Nanobody substitutions against a PqqD family chaperone

The target was a lasso peptide biosynthesis PqqD family chaperone from Chloroflexota.

Target sequence: MITLKSSVVYNSQHVVATEVDQDVVILNSQSGKYFGLDEVGARVWELVQTPQRVEDIVETIYNEYDVDKQQCQEDLTLLLEQLQESGLVQVL

Starting nanobody, numbered sequentially rather than by an antibody scheme: QVQLVESGGGLVQVGGSLRLSCVVSGSFSSSYSMGWYRQAPGKRREMVADIRSTGTIYYAGSVKGRFTISRDNAKKTSYLQMNNVKPEDTGVYYCRLGDFDIYWGQGTQVTVSS

In silico complex, binder last:
Amino acid sequence: MITLKSSVVYNSQHVVATEVDQDVVILNSQSGKYFGLDEVGARVWELVQTPQRVEDIVETIYNEYDVDKQQCQEDLTLLLEQLQESGLVQVL
Amino acid sequence: QVQLVESGGGLVQVGGSLRLSCVVSGSFSSSYSMGWYRQAPGKRREMVADIRSTGTIYYAGSVKGRFTISRDNAKKTSYLQMNNVKPEDTGVYYCRLGDFDIYWGQGTQVTVSS
């Protein structure tokens, strides 16, 4: 499973991302699925364009928004697991 | 189909308060995130507050301590309580629903006057 010590990055071989009307829309070209991301999700997506430790993602988001840190950790870990299940992110 | 209808916008004096509501009609899941965004003239739409599907609440730093988001899943409604408003809070406020499937309302104008 994904933990704070995990390193993650987007799945560059099968993913095409674009902005539509200020929303980030991601296509998994292998599955044909589209995914839309809210602002926090889009920021996480921006960070995982290069390899990132999950704890560093959490620290970045925590510093950019007013949010409880422990809840932020849980929320972002779940988001990354969902992105992994959808083929958009891989664990290194 | 899913529709989002915002209400409660209008004119408010600096330092005053305003409460926005967003009612969802159609399909709804309590696991969807619900949020409020705003757009000032000539600027990009920015997140103000979001309740993510986990229940985690995020606020933009610019509204820290002044705005409160809440939701009532039984009524399919999210609320944005705006307190101690400032001129920079002027803009069109949009309700947003969903994480991967995204729905937007048409917006409600908030104008902060001195």
């Amino acid at each position: 499973m994904i933990t704070l010590k995990s390193s993650v990055v987007y799945n560059s071989q099968h993913v095409v991302a674009t902005e539509v009307d200020q929303d980030v829309v991601i296509l998994n070209s292998q599955s044909g699925k589209y995914f839309g991301l809210d602002e926090v999700g889009a920021r996480v997506w921006e960070l995982v364009q290069t390899p990132q430790r999950v704890e560093d993602i959490v620290e970045t988001i925590y510093n950019e928004y007013d949010v409880d840190k422990q809840q932020c950790q849980e929320d972002l870990t779940l988001l990354l697991e969902q992105l992994q299940e959808s083929g958009l992110v891989q664990v290194l | 189909q899913v529709q989002l209808v915002e209400s409660g916008g209008g004119l408010v004096q600096v330092g005053g308060s305003l409460r926005l509501s967003c009612v969802v009609s159609g399909s709804f899941s309590s696991s969807y995130s619900m949020g409020w965004y705003r757009q000032a003239p000539g600027k990009r739409r920015e997140m103000v507050a979001d309740i993510r599907s986990t229940g985690t609440i995020y606020y933009a730093g610019s509204v820290k301590g002044r705005f409160t988001i809440s939701r009532d899943n039984a009524k399919k409604t999210s609320y944005l309580q705006m307190n101690n408003v400032k001129p920079e809070d002027t803009g069109v406020y949009y309700c947003r629903l969903g994480d991967f499937d995204i729905y937007w309302g048409q917006g409600t104008q908030v104008t902060v006057s001195s």

Every structure and binding effect described here was predicted by computation, not measured.

The first variant combined S53G in the binder's CDR2 loop with D99L and I102F in CDR3. S53 had no stable contact, D99 sat near target D38, and I102 touched target G36. Per the model, the trio probably enhanced recognition greatly, and it became the parent. G53 remained unengaged, L99 met target L79, and F102 covered target D23, V25 and G36. Relieving repulsion between aspartates and burying more hydrophobic surface may both have helped.

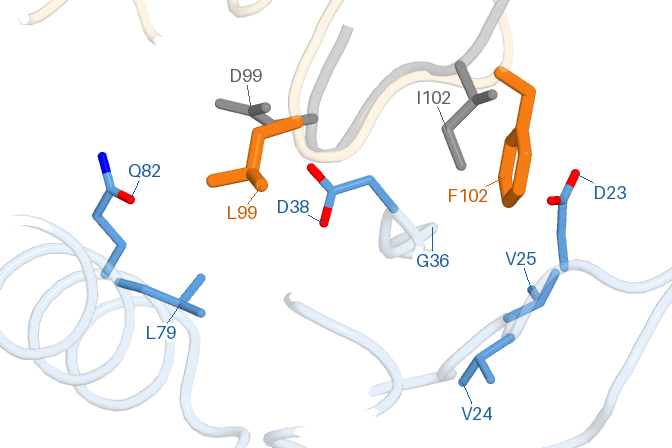
I102F and D99L near target D23, V25, D38 and L79, with old side chains gray, new ones orange and target residues blue. The close-ups each come from a single predicted structure, whose polar contacts are dashed; the text goes by what most predictions agree on, which may be fewer bonds.

Next came F100E and F102P. Binder F100 had rested against target F35, L37, Q82 and L83 and shared a backbone hydrogen bond with target G36, which F102 also touched. In predicted binding, the variant was inferior to the parent. E100 only grazed target Y34 and G36, and P102 kept only target D23. A carboxylate likely suited this largely hydrophobic patch poorly, and proline may have distorted the loop.

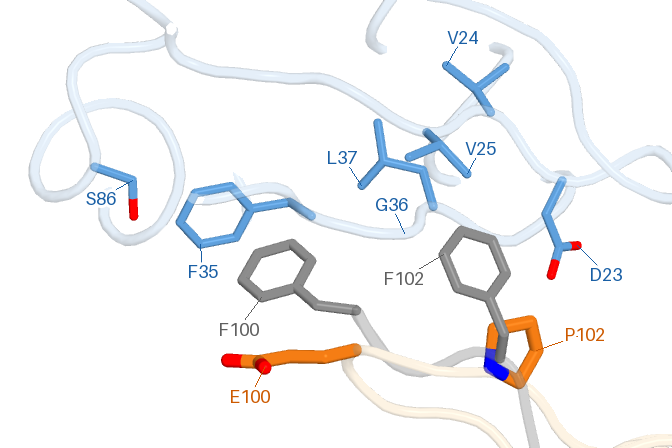
F100E and F102P beside target V25, F35, G36 and L37.

I57N, Y58I and Y59A altered CDR2. I57 had been peripheral, Y58 had nestled among target V40, Y65, V67 and D75, hydrogen-bonding to the last, and Y59 had paired backbones with target D66. Modeling suggested that the binder lost much of its affinity. No reliable bound arrangement emerged, so contacts could not explain the loss.

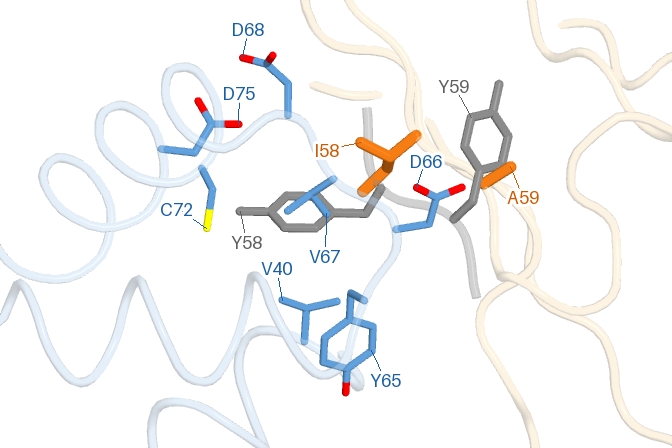
Y58I and Y59A with target V40, Y65, D66 and D75.

T56F was paired with F102P. In CDR2, T56 had touched target Q71 and D75, while F102 lay over target D23, V25 and G36. The pair was predicted to impair recognition severely. F56 added target E74, but P102 disengaged and binder F100 lost its bond to target G36. Proline may have disturbed that backbone pairing, though the bulk at 56 could also have contributed.

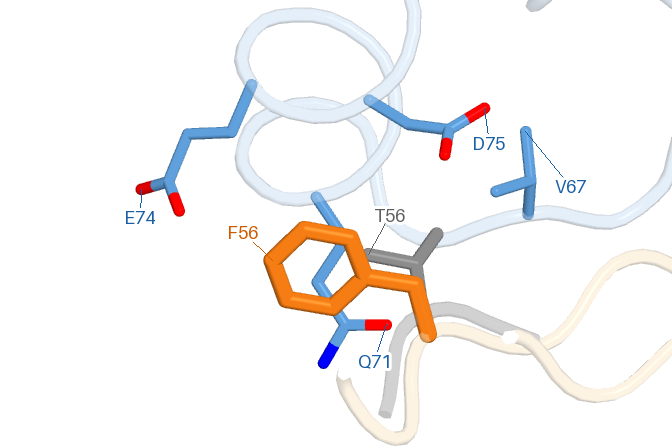
T56F beside target Q71, E74 and D75.

T56L changed the same threonine, alongside R96V in CDR3. R96 had leaned on target D38 and hydrogen-bonded to the backbone of target L37. Computed binding fell far below the parent's. L56 added target V67, whereas V96 made no lasting contact. A short hydrophobic residue presumably could not replace arginine's reach and positive charge beside an aspartate, but neither substitution was tested alone.

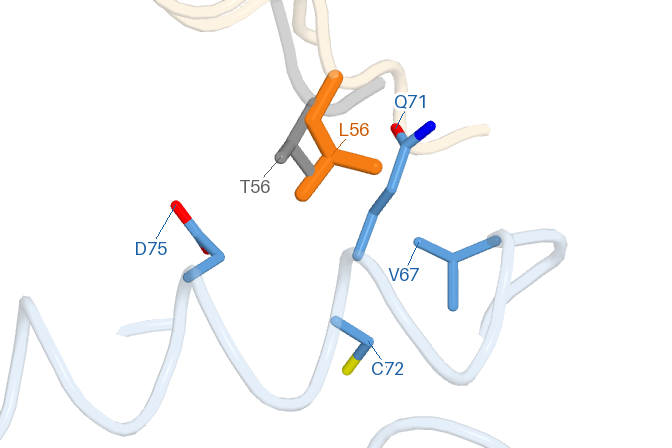
T56L beside target V67, Q71 and D75.

T56S, I57F and R96L revisited both sites and included I57, which had skimmed target D66, V67 and Q71. In the model, the binder lost affinity. S56 hydrogen-bonded to target D75, F57 stayed peripheral, and L96 hardly reached target D38. Binder R52 also lost its salt bridge to target D75, so the new bond may not have repaid the missing arginine interactions.

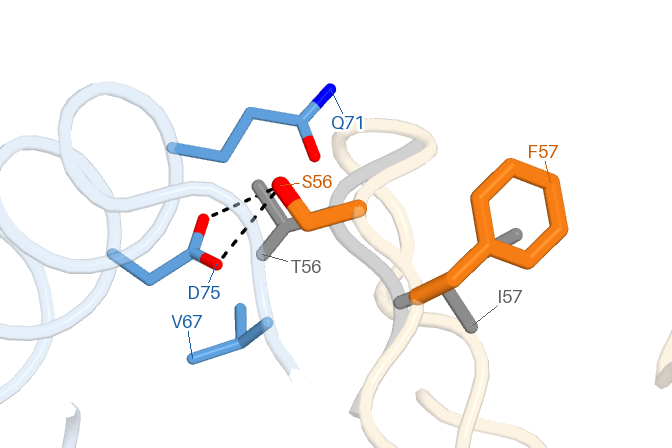
T56S and I57F near target V67, Q71 and D75.

R96M and F100Y replaced the arginine beside target D38 and added a hydroxyl to the ring against target F35. According to the model, they probably weakened recognition. M96 found no steady partner, and Y100 hydrogen-bonded to target Q82 but left target L37 and L83. Either the missing arginine or the more polar ring could have been responsible.

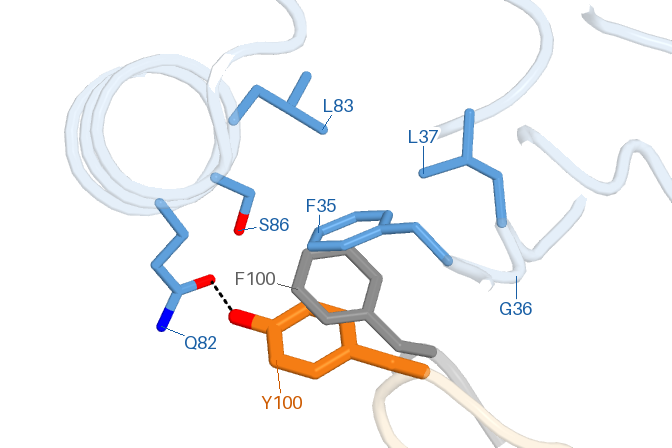
F100Y among target F35, L37, Q82 and L83.

D101T and F102L followed in CDR3. D101 had only brushed target G36, while F102 covered it along with target D23 and V25. As a binder, the variant was expected to be far inferior to the parent. It could not be placed on the target with confidence, leaving the cause unresolved.

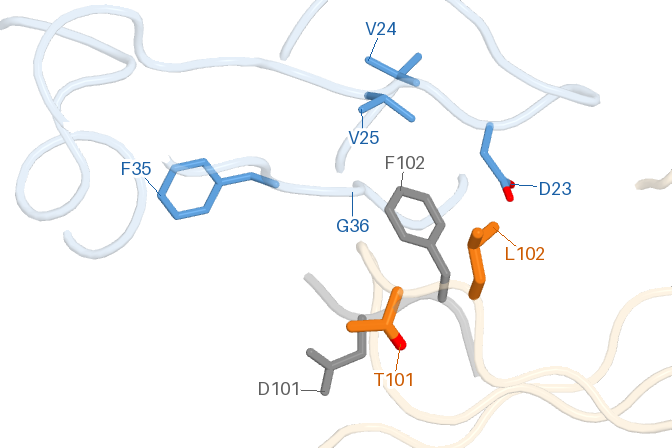
F102L and D101T laid onto the parent's pose, near target D23, V25 and G36.

Y58F and Y59F removed the hydroxyls from the tyrosines contacting target D75 and D66, respectively. Modeling suggested that the binder retained its affinity, and the parent was kept. F58 lost the hydrogen bond to target D75 but preserved its packing, and F59 still paired backbones with target D66. Both hydroxyls therefore seemed dispensable.

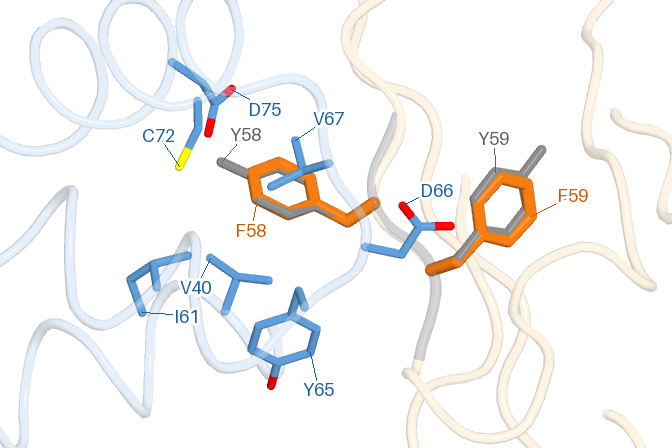
Y58F and Y59F with target V40, Y65, D66 and D75.

Y58W enlarged the ring facing target V40 and Y65, while F100Q replaced the one facing target F35 and L83. Per the model, recognition probably suffered. W58 additionally reached target I61 and C72, but Q100 kept only target F35. As with glutamate, a polar residue at 100 was a plausible cause, although tryptophan's own effect remained unknown.

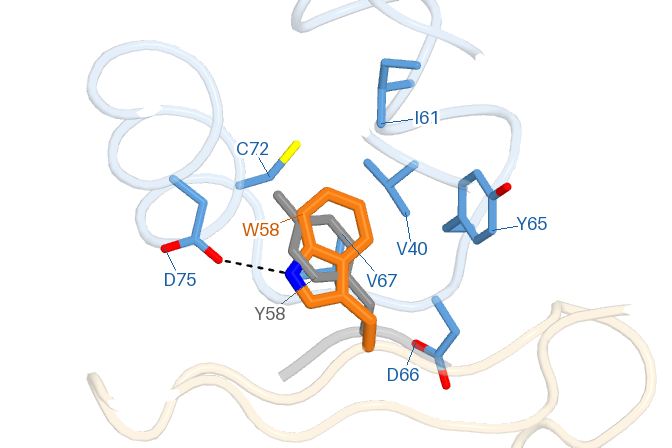
Y58W among target V40, I61, Y65 and C72.

I57V, Y58F and F102M changed the peripheral isoleucine, the tyrosine bonded to target D75 and the ring over target V25. Predicted binding was on par with the parent, which stayed in place. V57 remained marginal, F58 kept its packing, and M102 touched target D23, V25 and G36. A long, flexible hydrophobic side chain could apparently stand in for the ring at 102.

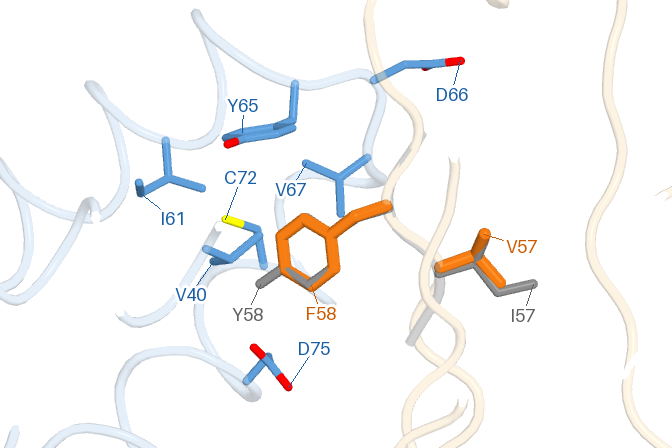
Y58F and I57V near target V40, Y65, V67 and D75.

D50N and R96H replaced the CDR2 aspartate near target D38 and the arginine resting on that same residue. Modeling suggested that the binder lost affinity. N50 scarcely met target D38, and H96 hydrogen-bonded to target D23 instead of the L37 backbone. Losing the arginine may have outweighed any relief of repulsion between the aspartates.

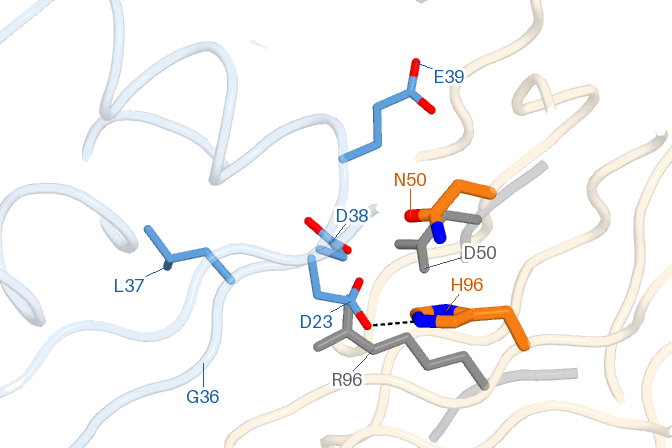
R96H and D50N near target D23, L37 and D38.

L99V and F100L shortened neighboring CDR3 side chains. L99 had touched target L79, and F100 had contacted target F35, L37, Q82 and L83. Per the model, the pair probably enhanced recognition, and this variant became the parent. V99 lay against target D38 and formed a backbone hydrogen bond with it, while L100 kept target F35 and the bond to G36. Binder F102 traded target D23 for Y34, and binder Q39 hydrogen-bonded to target Q22. The smaller pair may have seated the loop better along the target's strand, outweighing the lost helix contacts.

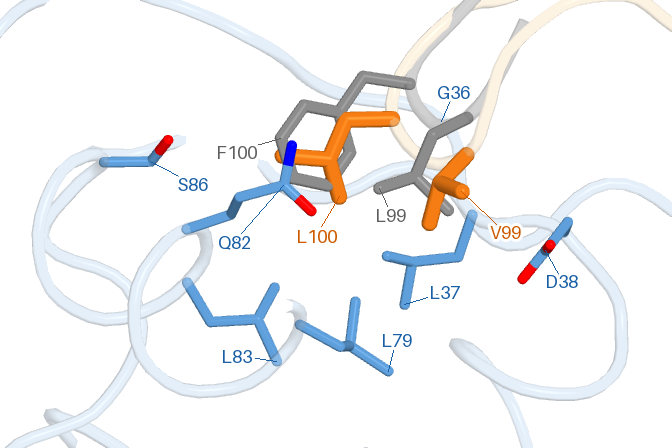
F100L and L99V near target G36, D38, L79 and L83.

D50H and V99K changed two neighbors of target D38, the like-charged aspartate and the valine paired with its backbone. In predicted binding, the variant was far inferior to the parent. H50 hydrogen-bonded to target D38, but K99 lost the backbone bond and only grazed target G36. Despite its complementary charge, lysine may have fitted poorly where the compact valine had sat.

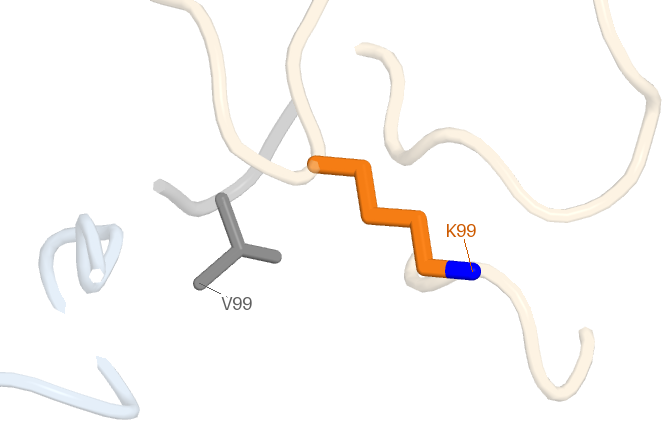
V99K, with the parent laid onto the variant's pose and no target residue close enough to be drawn.

Y58L, L100F and D101S spanned both loops. Y58 had sat among target V40, Y65, V67 and D75, L100 against target F35, and D101 at the edge of target G36. In the model, the binder lost much of its affinity. No dependable complex emerged to explain why. Since an earlier parent had carried F100, the other two substitutions were the likelier causes of so large a loss.

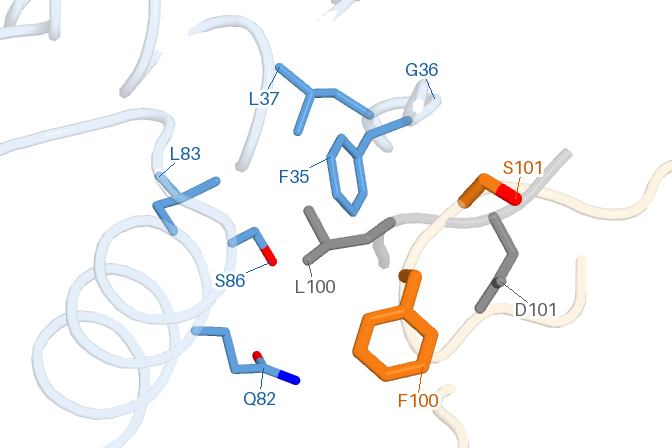
L100F and D101S laid onto the parent's pose, near target F35, G36 and L83.

Y58L was then combined with Y59R, replacing the ring against target Y65 and the tyrosine whose backbone paired with target D66. Per the model, recognition was probably severely impaired. R59 added a salt bridge to target D66, but L58 kept only target V40 and V67, and binder R52 lost its bridge to target D75. Leucine presumably could not fill the space left by the ring.

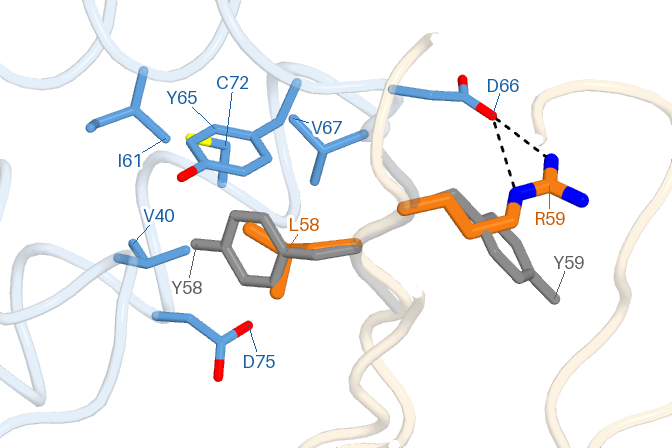
Y58L and Y59R with target V40, Y65, D66 and D75.

The best design carried S53G, D99V, F100L and I102F, and was predicted to bind far better than the starting nanobody.

Final sequence: QVQLVESGGGLVQVGGSLRLSCVVSGSFSSSYSMGWYRQAPGKRREMVADIRGTGTIYYAGSVKGRFTISRDNAKKTSYLQMNNVKPEDTGVYYCRLGVLDFYWGQGTQVTVSS

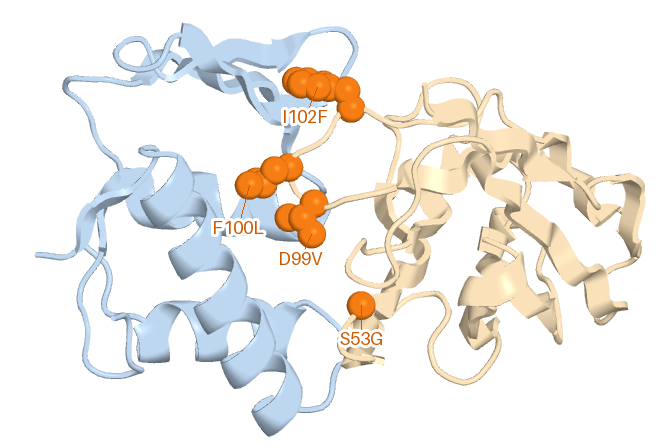
The final complex, with the target pale blue, the binder pale orange and side chains that differ from the start as orange spheres.

The predictions favored a hydrophobic CDR3 pairing backbones with target G36 and D38: valine at binder position 99, leucine at 100, and phenylalanine or perhaps methionine at 102. They also favored an aromatic ring at 58 against target V40, Y65 and V67, with its hydroxyl optional, and arginine at 96 beside target D38. Binder R52 bridged target D38 and D75 but was never varied. The predictions argued against charge at 99, polar side chains at 100, proline at 102 and aliphatic residues at 58, and no variant replacing T56 or D101 matched its parent. Because substitutions always came in groups, each preference remained an inference.